Biochemist: This site poses a mixed chemical problem: a helical surface where nonpolar side chains lie among glutamates, with basic residues at one end. A binder has to cover the greasy parts while accommodating the charges.

The target is a nucleotide pyrophosphohydrolase: MDIRTAQDLMLQIYGDRDKKRGVEGTFMWLVEEIGELSVAIRKKEIKNIKEEFADVLAWLFSLANVLNIDISNCFMEKYCYVCPRCKSSPCKCNL

The starting design is an 88-residue minibinder: SEEERDELTDALIRSSFKLLGRQLQLFLLKQRHPQVIQEKADAEGAGDGESAAAFAARQVQIEENIPDAKVAIVEFQEIIAILEQLLQ

Structure prediction before any mutation:
């Protein structure tokens, strides 16, 4: 499954709920879900870590759908096979 | 016990992110509120009744969500204070 298909899936499943919730509420839930991922990582429970990665990604897609942003397009515009700053792969930027 | 402290630590982390999320939501709602009021007025002046009705509904939603966010912030602050005291 590619990024665009996964984002469209979130629109099909949750699009109406996300629109009613609005940008601000959807962003709030994304932040909360990052907290759930943080807890899963701290506990080192691989099954829960995988689940929270999926949940965080789902909230990010929902937020993009409410904002009418195509994540696949914006990602490729910035990260087209090289570091966007130094234009190299691997990145050659100084730390 | 070690297990109890571990559970309290998880709760503290979750509550901290819930608080942050609500604080950010509240900030964004307060920024959006005057914009929606202006957008409603602009749509009314243009005779676009459908847009004006949509912005009016959005205004009501924001006005309902602001006090809910404020209540949640206070509640999570209180929970965090209790959790921090228990972890001492």
């Amino acid at each position: 499954m590619d990024i665009r298909t996964a984002q469209d899936l979130m629109l099909q499943i949750y699009g109406d709920r996300d629109k009613k919730r609005g940008v601000e509420g959807t962003f709030m839930w994304l932040v909360e879900e990052i907290g759930e991922l943080s807890v899963a990582i701290r506990k080192k429970e691989i099954k829960n870590i995988k689940e929270e990665f999926a949940d965080v990604l789902a909230w990010l897609f929902s937020l993009a759908n409410v904002l009418n942003i195509d994540i696949s397009n914006c990602f490729m515009e910035k990260y087209c096979y090289v570091c966007p700053r130094c234009k190299s792969s691997p990145c050659k930027c100084n730390l | 016990s070690e297990e109890e402290r571990d559970e309290l630590t998880d709760a503290l982390i979750r509550s901290s992110f819930k608080l942050l999320g609500r604080q950010l939501q509240l900030f964004l709602l307060k920024q959006r509120h005057p914009q929606v009021i202006q957008e409603k007025a602009d749509a009314e002046g243009a005779g676009d009744g459908e847009s004006a009705a949509a912005f009016a509904a959005r205004q009501v939603q924001i006005e309902e969500n602001i006090p809910d966010a404020k209540v949640a912030i206070v509640e999570f602050q209180e929970i965090i204070a209790i959790l921090e005291q228990l972890l001492q």

Structural biologist: The binder's first helix runs along that surface, with a little contact from the second. Nothing here is measured; every structure and every effect on binding is a computed prediction.

Biochemist: Call the best design so far the template. The first candidate is R22K+L28A+R32K, in the first helix. Arg22 rests on the target's Met28, Leu28 on its Glu24, and Arg32 grazes that glutamate. True or false: predicted binding changes very little.

Structural biologist: False; it deteriorates sharply. No reliable bound arrangement emerges, so there are no new contacts to read, and the blame cannot be divided among the changes.

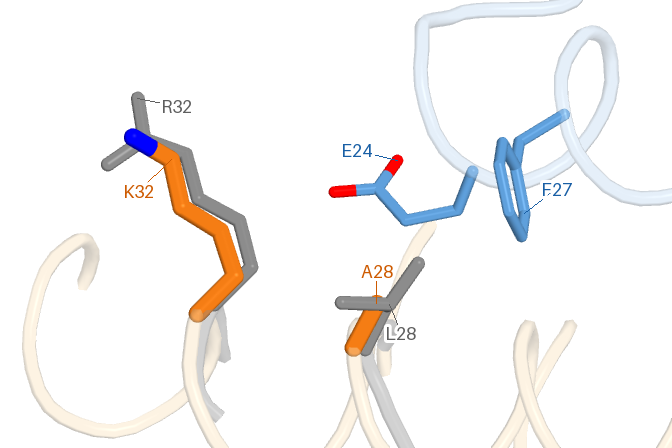
L28A and R32K beside target Glu24 and Phe27, with old side chains gray, new ones orange and target residues blue. Each close-up shows one of several predicted models, with close polar atoms joined by dashes; the discussion ignores those that don't recur across predictions.

Biochemist: In the same helix, Asp6 forms salt bridges with target Arg42 and Lys43, Thr9 leans on that arginine, and Gln25 lies against target Glu24 and Met28. Does D6W+T9D+Q25N make a weaker binder?

Structural biologist: Yes, far weaker by prediction, and its placement becomes uncertain. Losing Asp6's charge or shortening Gln25 could contribute, but neither is isolated.

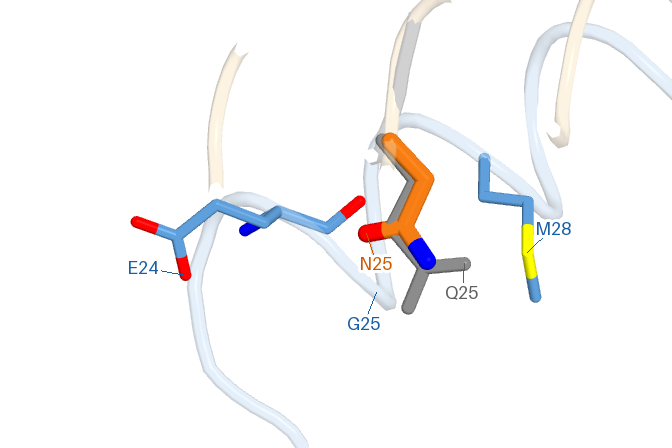
Q25N near target Glu24, Gly25 and Met28.

Biochemist: Gly21, midway along the first helix, only brushes target Met28 and Val31. Does G21A undermine what the template does well?

Structural biologist: No, it builds on it: predicted binding improves, and G21A is carried forward. Alanine nestles against target Met28, Val31 and Glu32, and binder Arg22 gains a salt bridge to that glutamate. The methyl probably fills a small gap, and alanine also favors a helix more than glycine does.

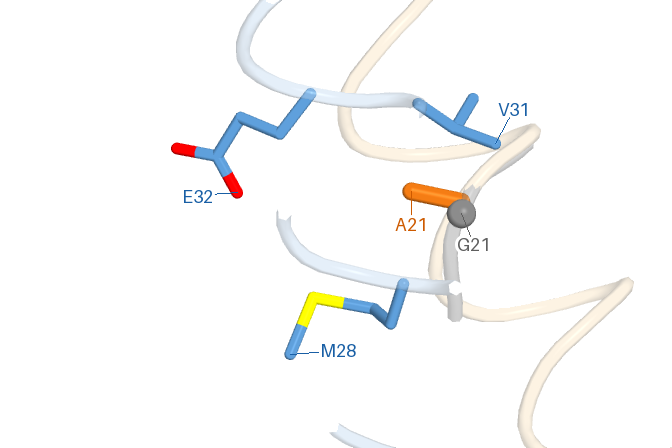
G21A with target Met28, Val31 and Glu32.

Biochemist: Binder Thr9 sits against target Arg42. True or false: T9I makes little difference.

Structural biologist: True, as predicted here, so the template stays. Isoleucine meets the same arginine, suggesting that either branched side chain supplies this contact.

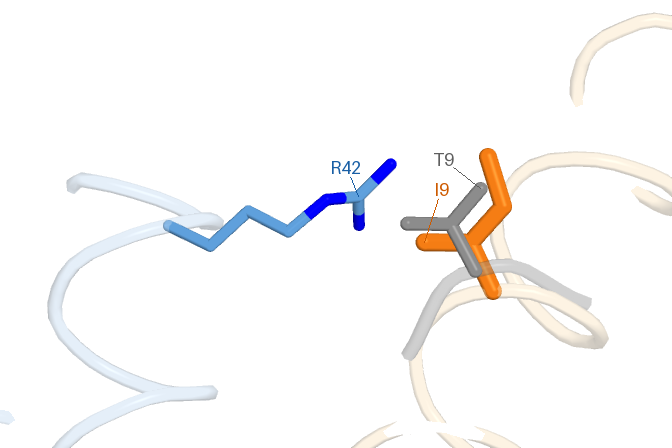
T9I beside target Arg42.

Biochemist: Leu29, in the first helix, touches target Glu24. Does L29S weaken the binder?

Structural biologist: Yes, it is predicted to be weaker. Serine hardly reaches the glutamate, and a new salt bridge from binder Glu7 to target Lys43 does not compensate. Leucine may usefully cover the glutamate's nonpolar stem.

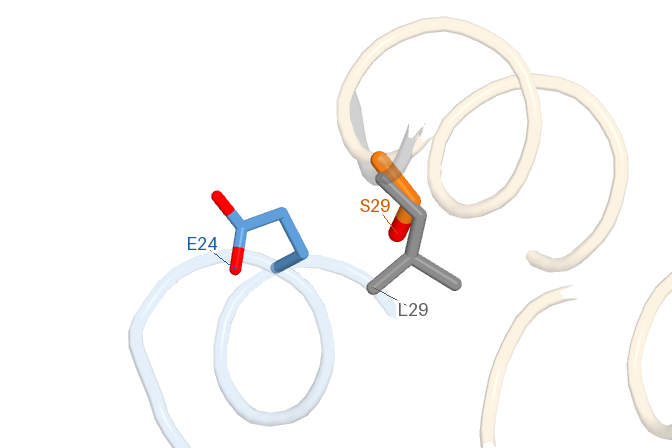
L29S beside target Glu24.

Biochemist: Does L29F, putting a ring at that same contact, undermine the template?

Structural biologist: Yes, computed binding declines. Phenylalanine still meets target Glu24, so contact alone is not enough. With both serine and phenylalanine losing, leucine's size and shape seem to matter.

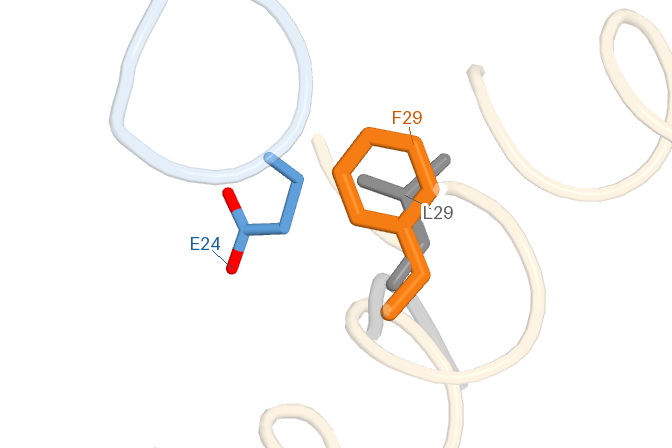
L29F beside target Glu24.

Biochemist: Next is D6S+Q35R+Q61E. Besides its salt bridges, Asp6 has a backbone hydrogen bond with target Arg42. Gln35 makes no lasting contact, while Gln61, in the second helix, hydrogen-bonds to the backbone of target Lys20. True or false: binding hardly changes.

Structural biologist: False; predicted binding worsens. Ser6 hydrogen-bonds to target Arg42 but forms no salt bridges, Glu61 only skims target Lys20, and binder Ala21 loses target Glu32. Lost charge pairing is plausible, though unproven, as the cause.

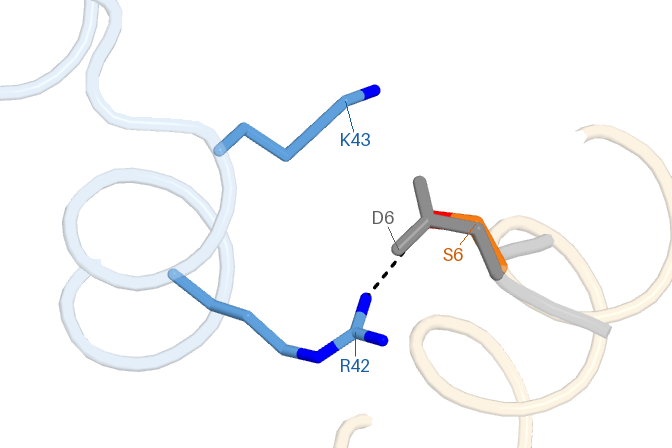
D6S with target Arg42 and Lys43.

Biochemist: Phe17, in the first helix, lies over target Ile34 and Gly35. Does F17H make a weaker binder?

Structural biologist: Yes, much weaker in the prediction. Histidine touches the same residues, although binder Ala21 parts from target Glu32. Glycine's lack of a side chain leaves a flat patch, which probably suits a nonpolar ring better than a smaller, polar one.

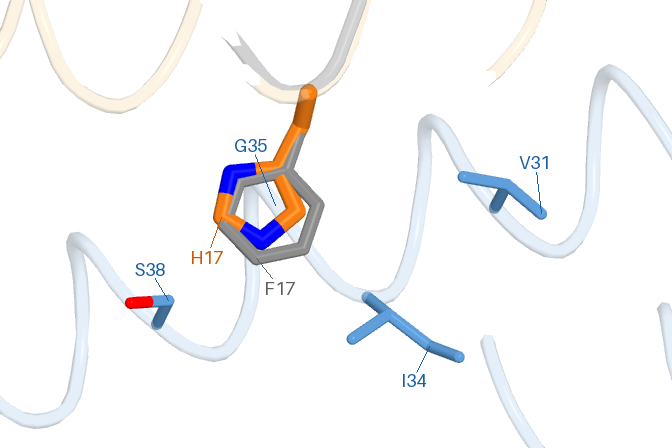
F17H among target Val31, Ile34, Gly35 and Ser38.

Biochemist: Arg58, in the second helix, forms a salt bridge with target Glu24. Binder Asp6 and Gln61 engage the target's basic pair and Lys20, respectively. Does D6T+R58A+Q61D undermine the template?

Structural biologist: Yes, severely, by prediction. The binder has no dependable position on the target. Disturbing polar links at both ends of the site together may be too much.

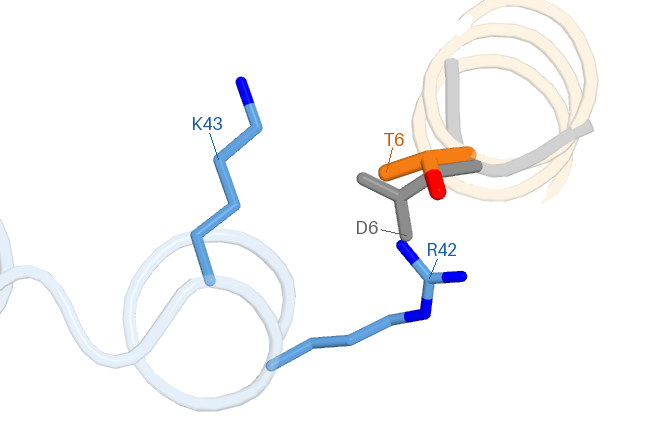
D6T with target Arg42 and Lys43.

Biochemist: Leu24, in the first helix, presses against target Phe27. True or false: L24I leaves binding much as it is.

Structural biologist: False; modelled binding falls. Isoleucine still reaches that ring, but binder Leu28 loses it, and binder Ala21 loses target Glu32. Branching closer to the backbone may unsettle the neighbors' fit.

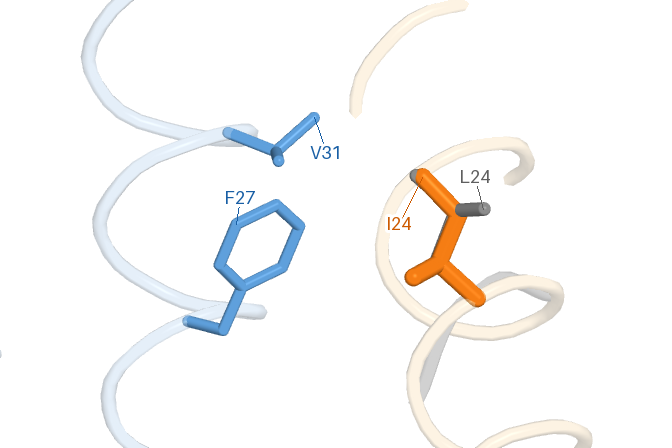
L24I with target Phe27 and Val31.

Biochemist: Phe17 covers target Ile34 and Gly35, Ala21 meets target Met28, Val31 and Glu32, and Arg58 pairs with target Glu24. Does F17Y+A21I+R58E weaken the binder?

Structural biologist: Yes, the predicted loss is large, with no trustworthy complex to inspect. Isoleucine might overfill the space alanine occupies, but the other changes could also be responsible.

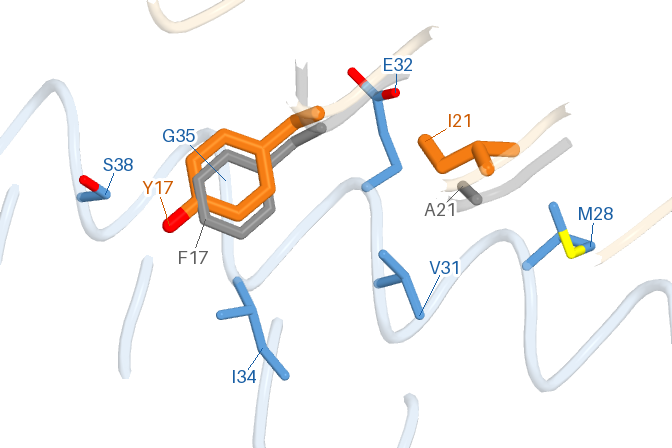
F17Y and A21I facing target Met28, Val31, Glu32, Ile34, Gly35 and Ser38.

Biochemist: F17Y+Q25M+L29R alters that same ring, along with Gln25, on target Glu24 and Met28, and Leu29, on that glutamate. Does it undermine the template?

Structural biologist: Yes, predicted binding drops steeply. All three keep their partners, and Tyr17 adds target Ser38, but target Glu32 loses its salt bridge with binder Lys18 and its contact with binder Ala21. Added polarity at binder positions 17 and 29 may hurt, though the effects cannot be separated.

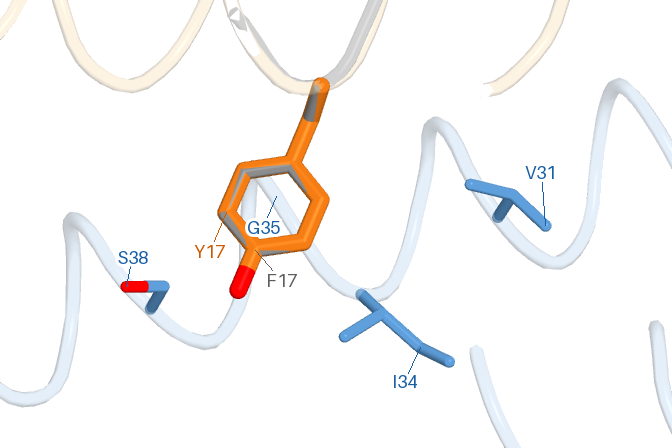
F17Y among target Val31, Ile34, Gly35 and Ser38.

Biochemist: Binder Leu28 spans target Glu24 and Phe27. True or false: L28V matters very little.

Structural biologist: False; predicted binding deteriorates greatly, and the binder cannot be placed with confidence. Valine is shorter and less comfortable in a helix, so reach or helix stability may suffer.

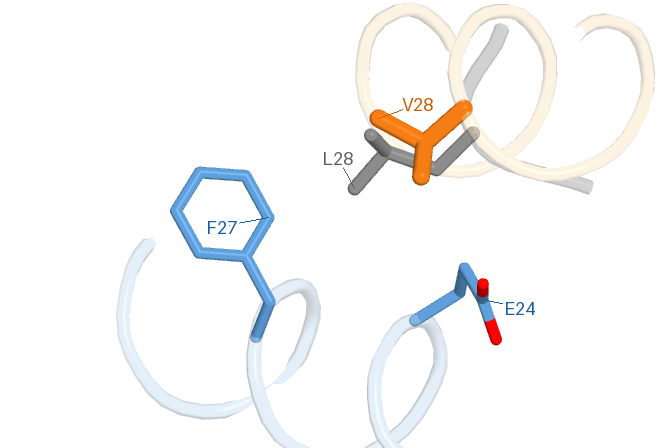
L28V with target Glu24 and Phe27.

Biochemist: Binder Gln25 rests on target Glu24 and Met28. Does Q25W make a weaker binder?

Structural biologist: No, a stronger one by prediction, and Q25W joins G21A in the template. Tryptophan keeps both partners and adds target Gly25, although binder Lys18 loses its salt bridge to target Glu32. The broad ring probably covers the open patch over that glycine.

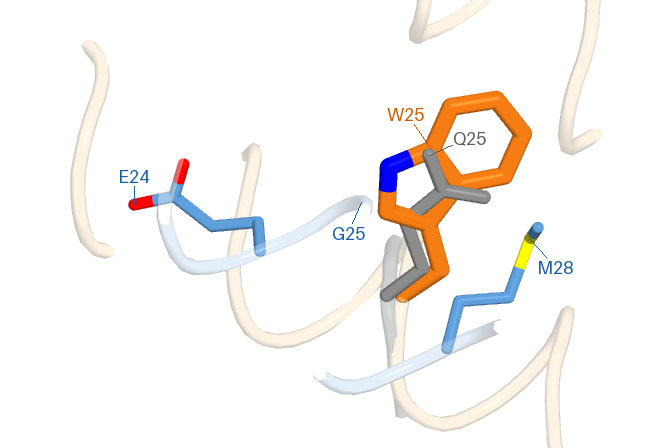
Q25W with target Glu24, Gly25 and Met28.

Biochemist: Binder Arg58 still pairs with target Glu24. Does R58M undermine this new template?

Structural biologist: Yes, expected binding is poorer. Methionine finds no stable partner and binder Leu24 loses target Val31, despite a new salt bridge from binder Glu7 to target Lys43. Either the missing ion pair or the altered packing could be responsible.

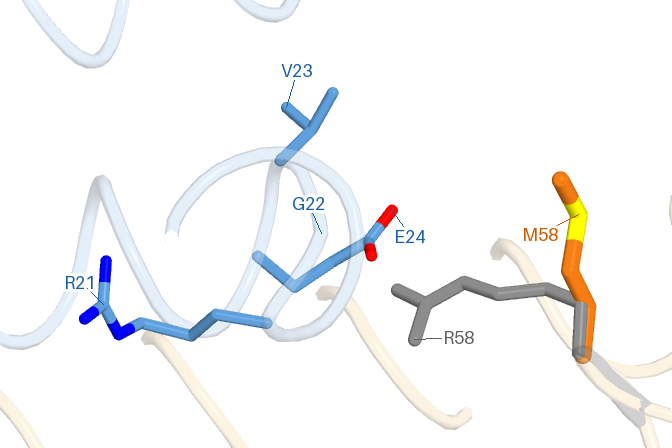
R58M near target Arg21, Gly22, Val23 and Glu24.

Biochemist: Leu24 touches target Phe27 and Val31, Leu28 touches target Glu24 and Phe27, and Arg58 has its salt bridge. True or false: L24H+L28I+R58H changes binding very little.

Structural biologist: False; predicted binding declines. His24 keeps only target Phe27, and Ile28 only target Glu24. That glutamate takes a hydrogen bond from His58 and a salt bridge, in place of packing, from binder Arg32. Binder Gln61 gains a hydrogen bond to target Arg21's backbone, while binder Ala21 loses target Glu32. The new polar links apparently cannot replace what is lost.

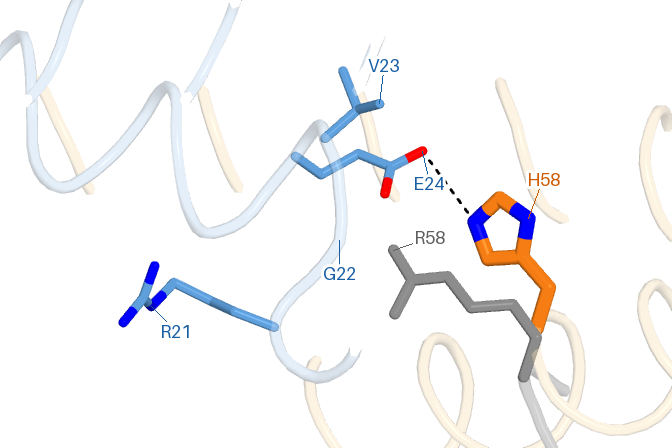
R58H near target Arg21, Gly22, Val23 and Glu24.

Biochemist: Thr9 leans on target Arg42, Arg58 pairs with target Glu24, and Gln85, in the second helix, has no persistent contact. Does T9I+R58E+Q85R weaken the binder?

Structural biologist: No, it is predicted to be stronger, and all three changes enter the template. Ile9 keeps the arginine contact, Arg85 has no regular partner, Glu58 sits near the like-charged target Glu24, and binder Gln61 loses its hydrogen bond to target Lys20. These contacts do not explain the gain. T9I alone is neutral on an earlier template, and no single change can take the credit.

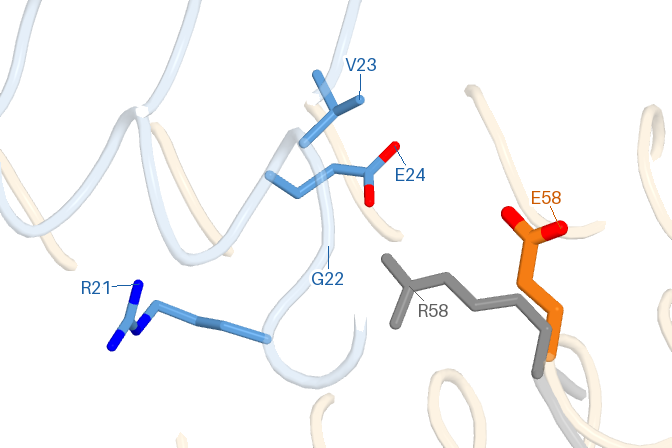
R58E near target Arg21, Gly22, Val23 and Glu24.

Biochemist: Binder Trp25 covers target Glu24, Gly25 and Met28. Does W25H undermine the template?

Structural biologist: Yes, computed binding weakens. Histidine reaches the same residues, and binder Gln61 regains its bond to target Lys20. The smaller, more polar ring presumably buries this patch less well.

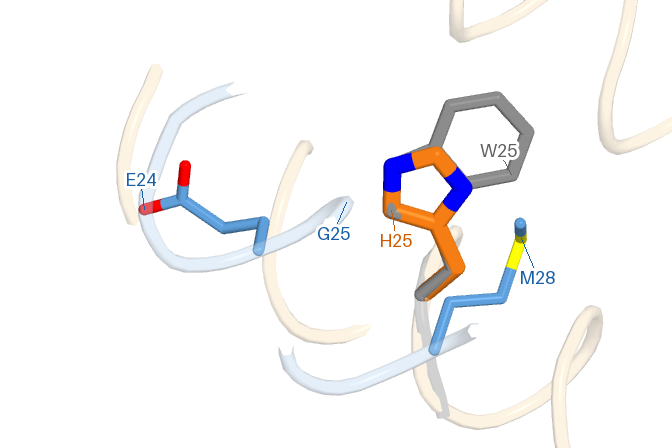
W25H with target Glu24, Gly25 and Met28.

Biochemist: Along the first helix, Ile13, Leu20 and Leu29 meet the target's Val39, Val31 and Glu24, respectively. True or false: I13L+L20A+L29Q has little effect.

Structural biologist: False; predicted binding is far worse. Leu13 touches target Ser38 and Val39, Gln29 hydrogen-bonds to target Glu24, and binder Lys18 regains its salt bridge. But Ala20 falls out of contact, and binder Leu24 loses target Phe27 and Val31. Thinner nonpolar packing is the likely cause, though no change is isolated.

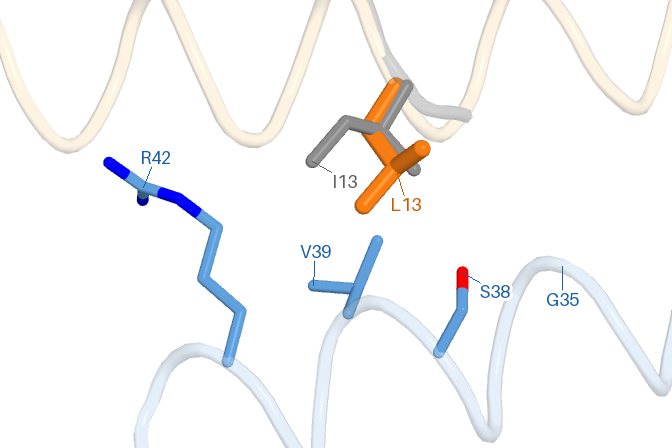
I13L with target Gly35, Ser38, Val39 and Arg42.

Biochemist: Which design comes out best overall?

Structural biologist: The one carrying T9I+G21A+Q25W+R58E+Q85R. Its interface is confidently modelled, and it is predicted to bind far better than the start.

Its sequence is: SEEERDELIDALIRSSFKLLARQLWLFLLKQRHPQVIQEKADAEGAGDGESAAAFAAEQVQIEENIPDAKVAIVEFQEIIAILERLLQ

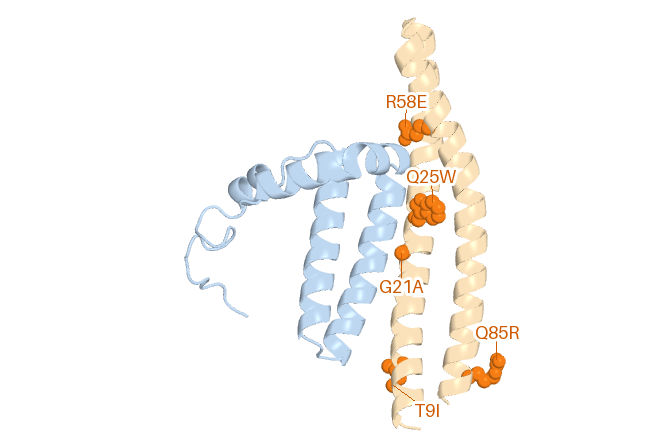
The whole final complex, with the target pale blue, the binder pale orange and side chains that differ from the start as orange spheres.

Biochemist: So what does this target want from a binder?

Structural biologist: The predictions favor a helix with a closely fitted nonpolar face. Large rings lie over the target's glycines, Phe17 on Gly35 and Trp25 on Gly25, with the binder's small Ala21 between them. Leucine beats each replacement tried singly at binder positions 24, 28 and 29, around target Glu24, Phe27 and Val31. Binder Ile13 and Leu20 extend that face, though neither is changed alone.

Complementary charges border it: binder Asp6 and Asp10 by the target's basic end at Arg42 and Lys43, Arg14 by target Glu36, and Arg22 by target Glu32. Binder position 9 accepts threonine or isoleucine, and the best charge at position 58 remains unsettled.

The predictions disfavor histidine in place of either large ring, swapping the contact leucines even for valine or isoleucine, and combinations that give up nonpolar packing for extra polar bonds.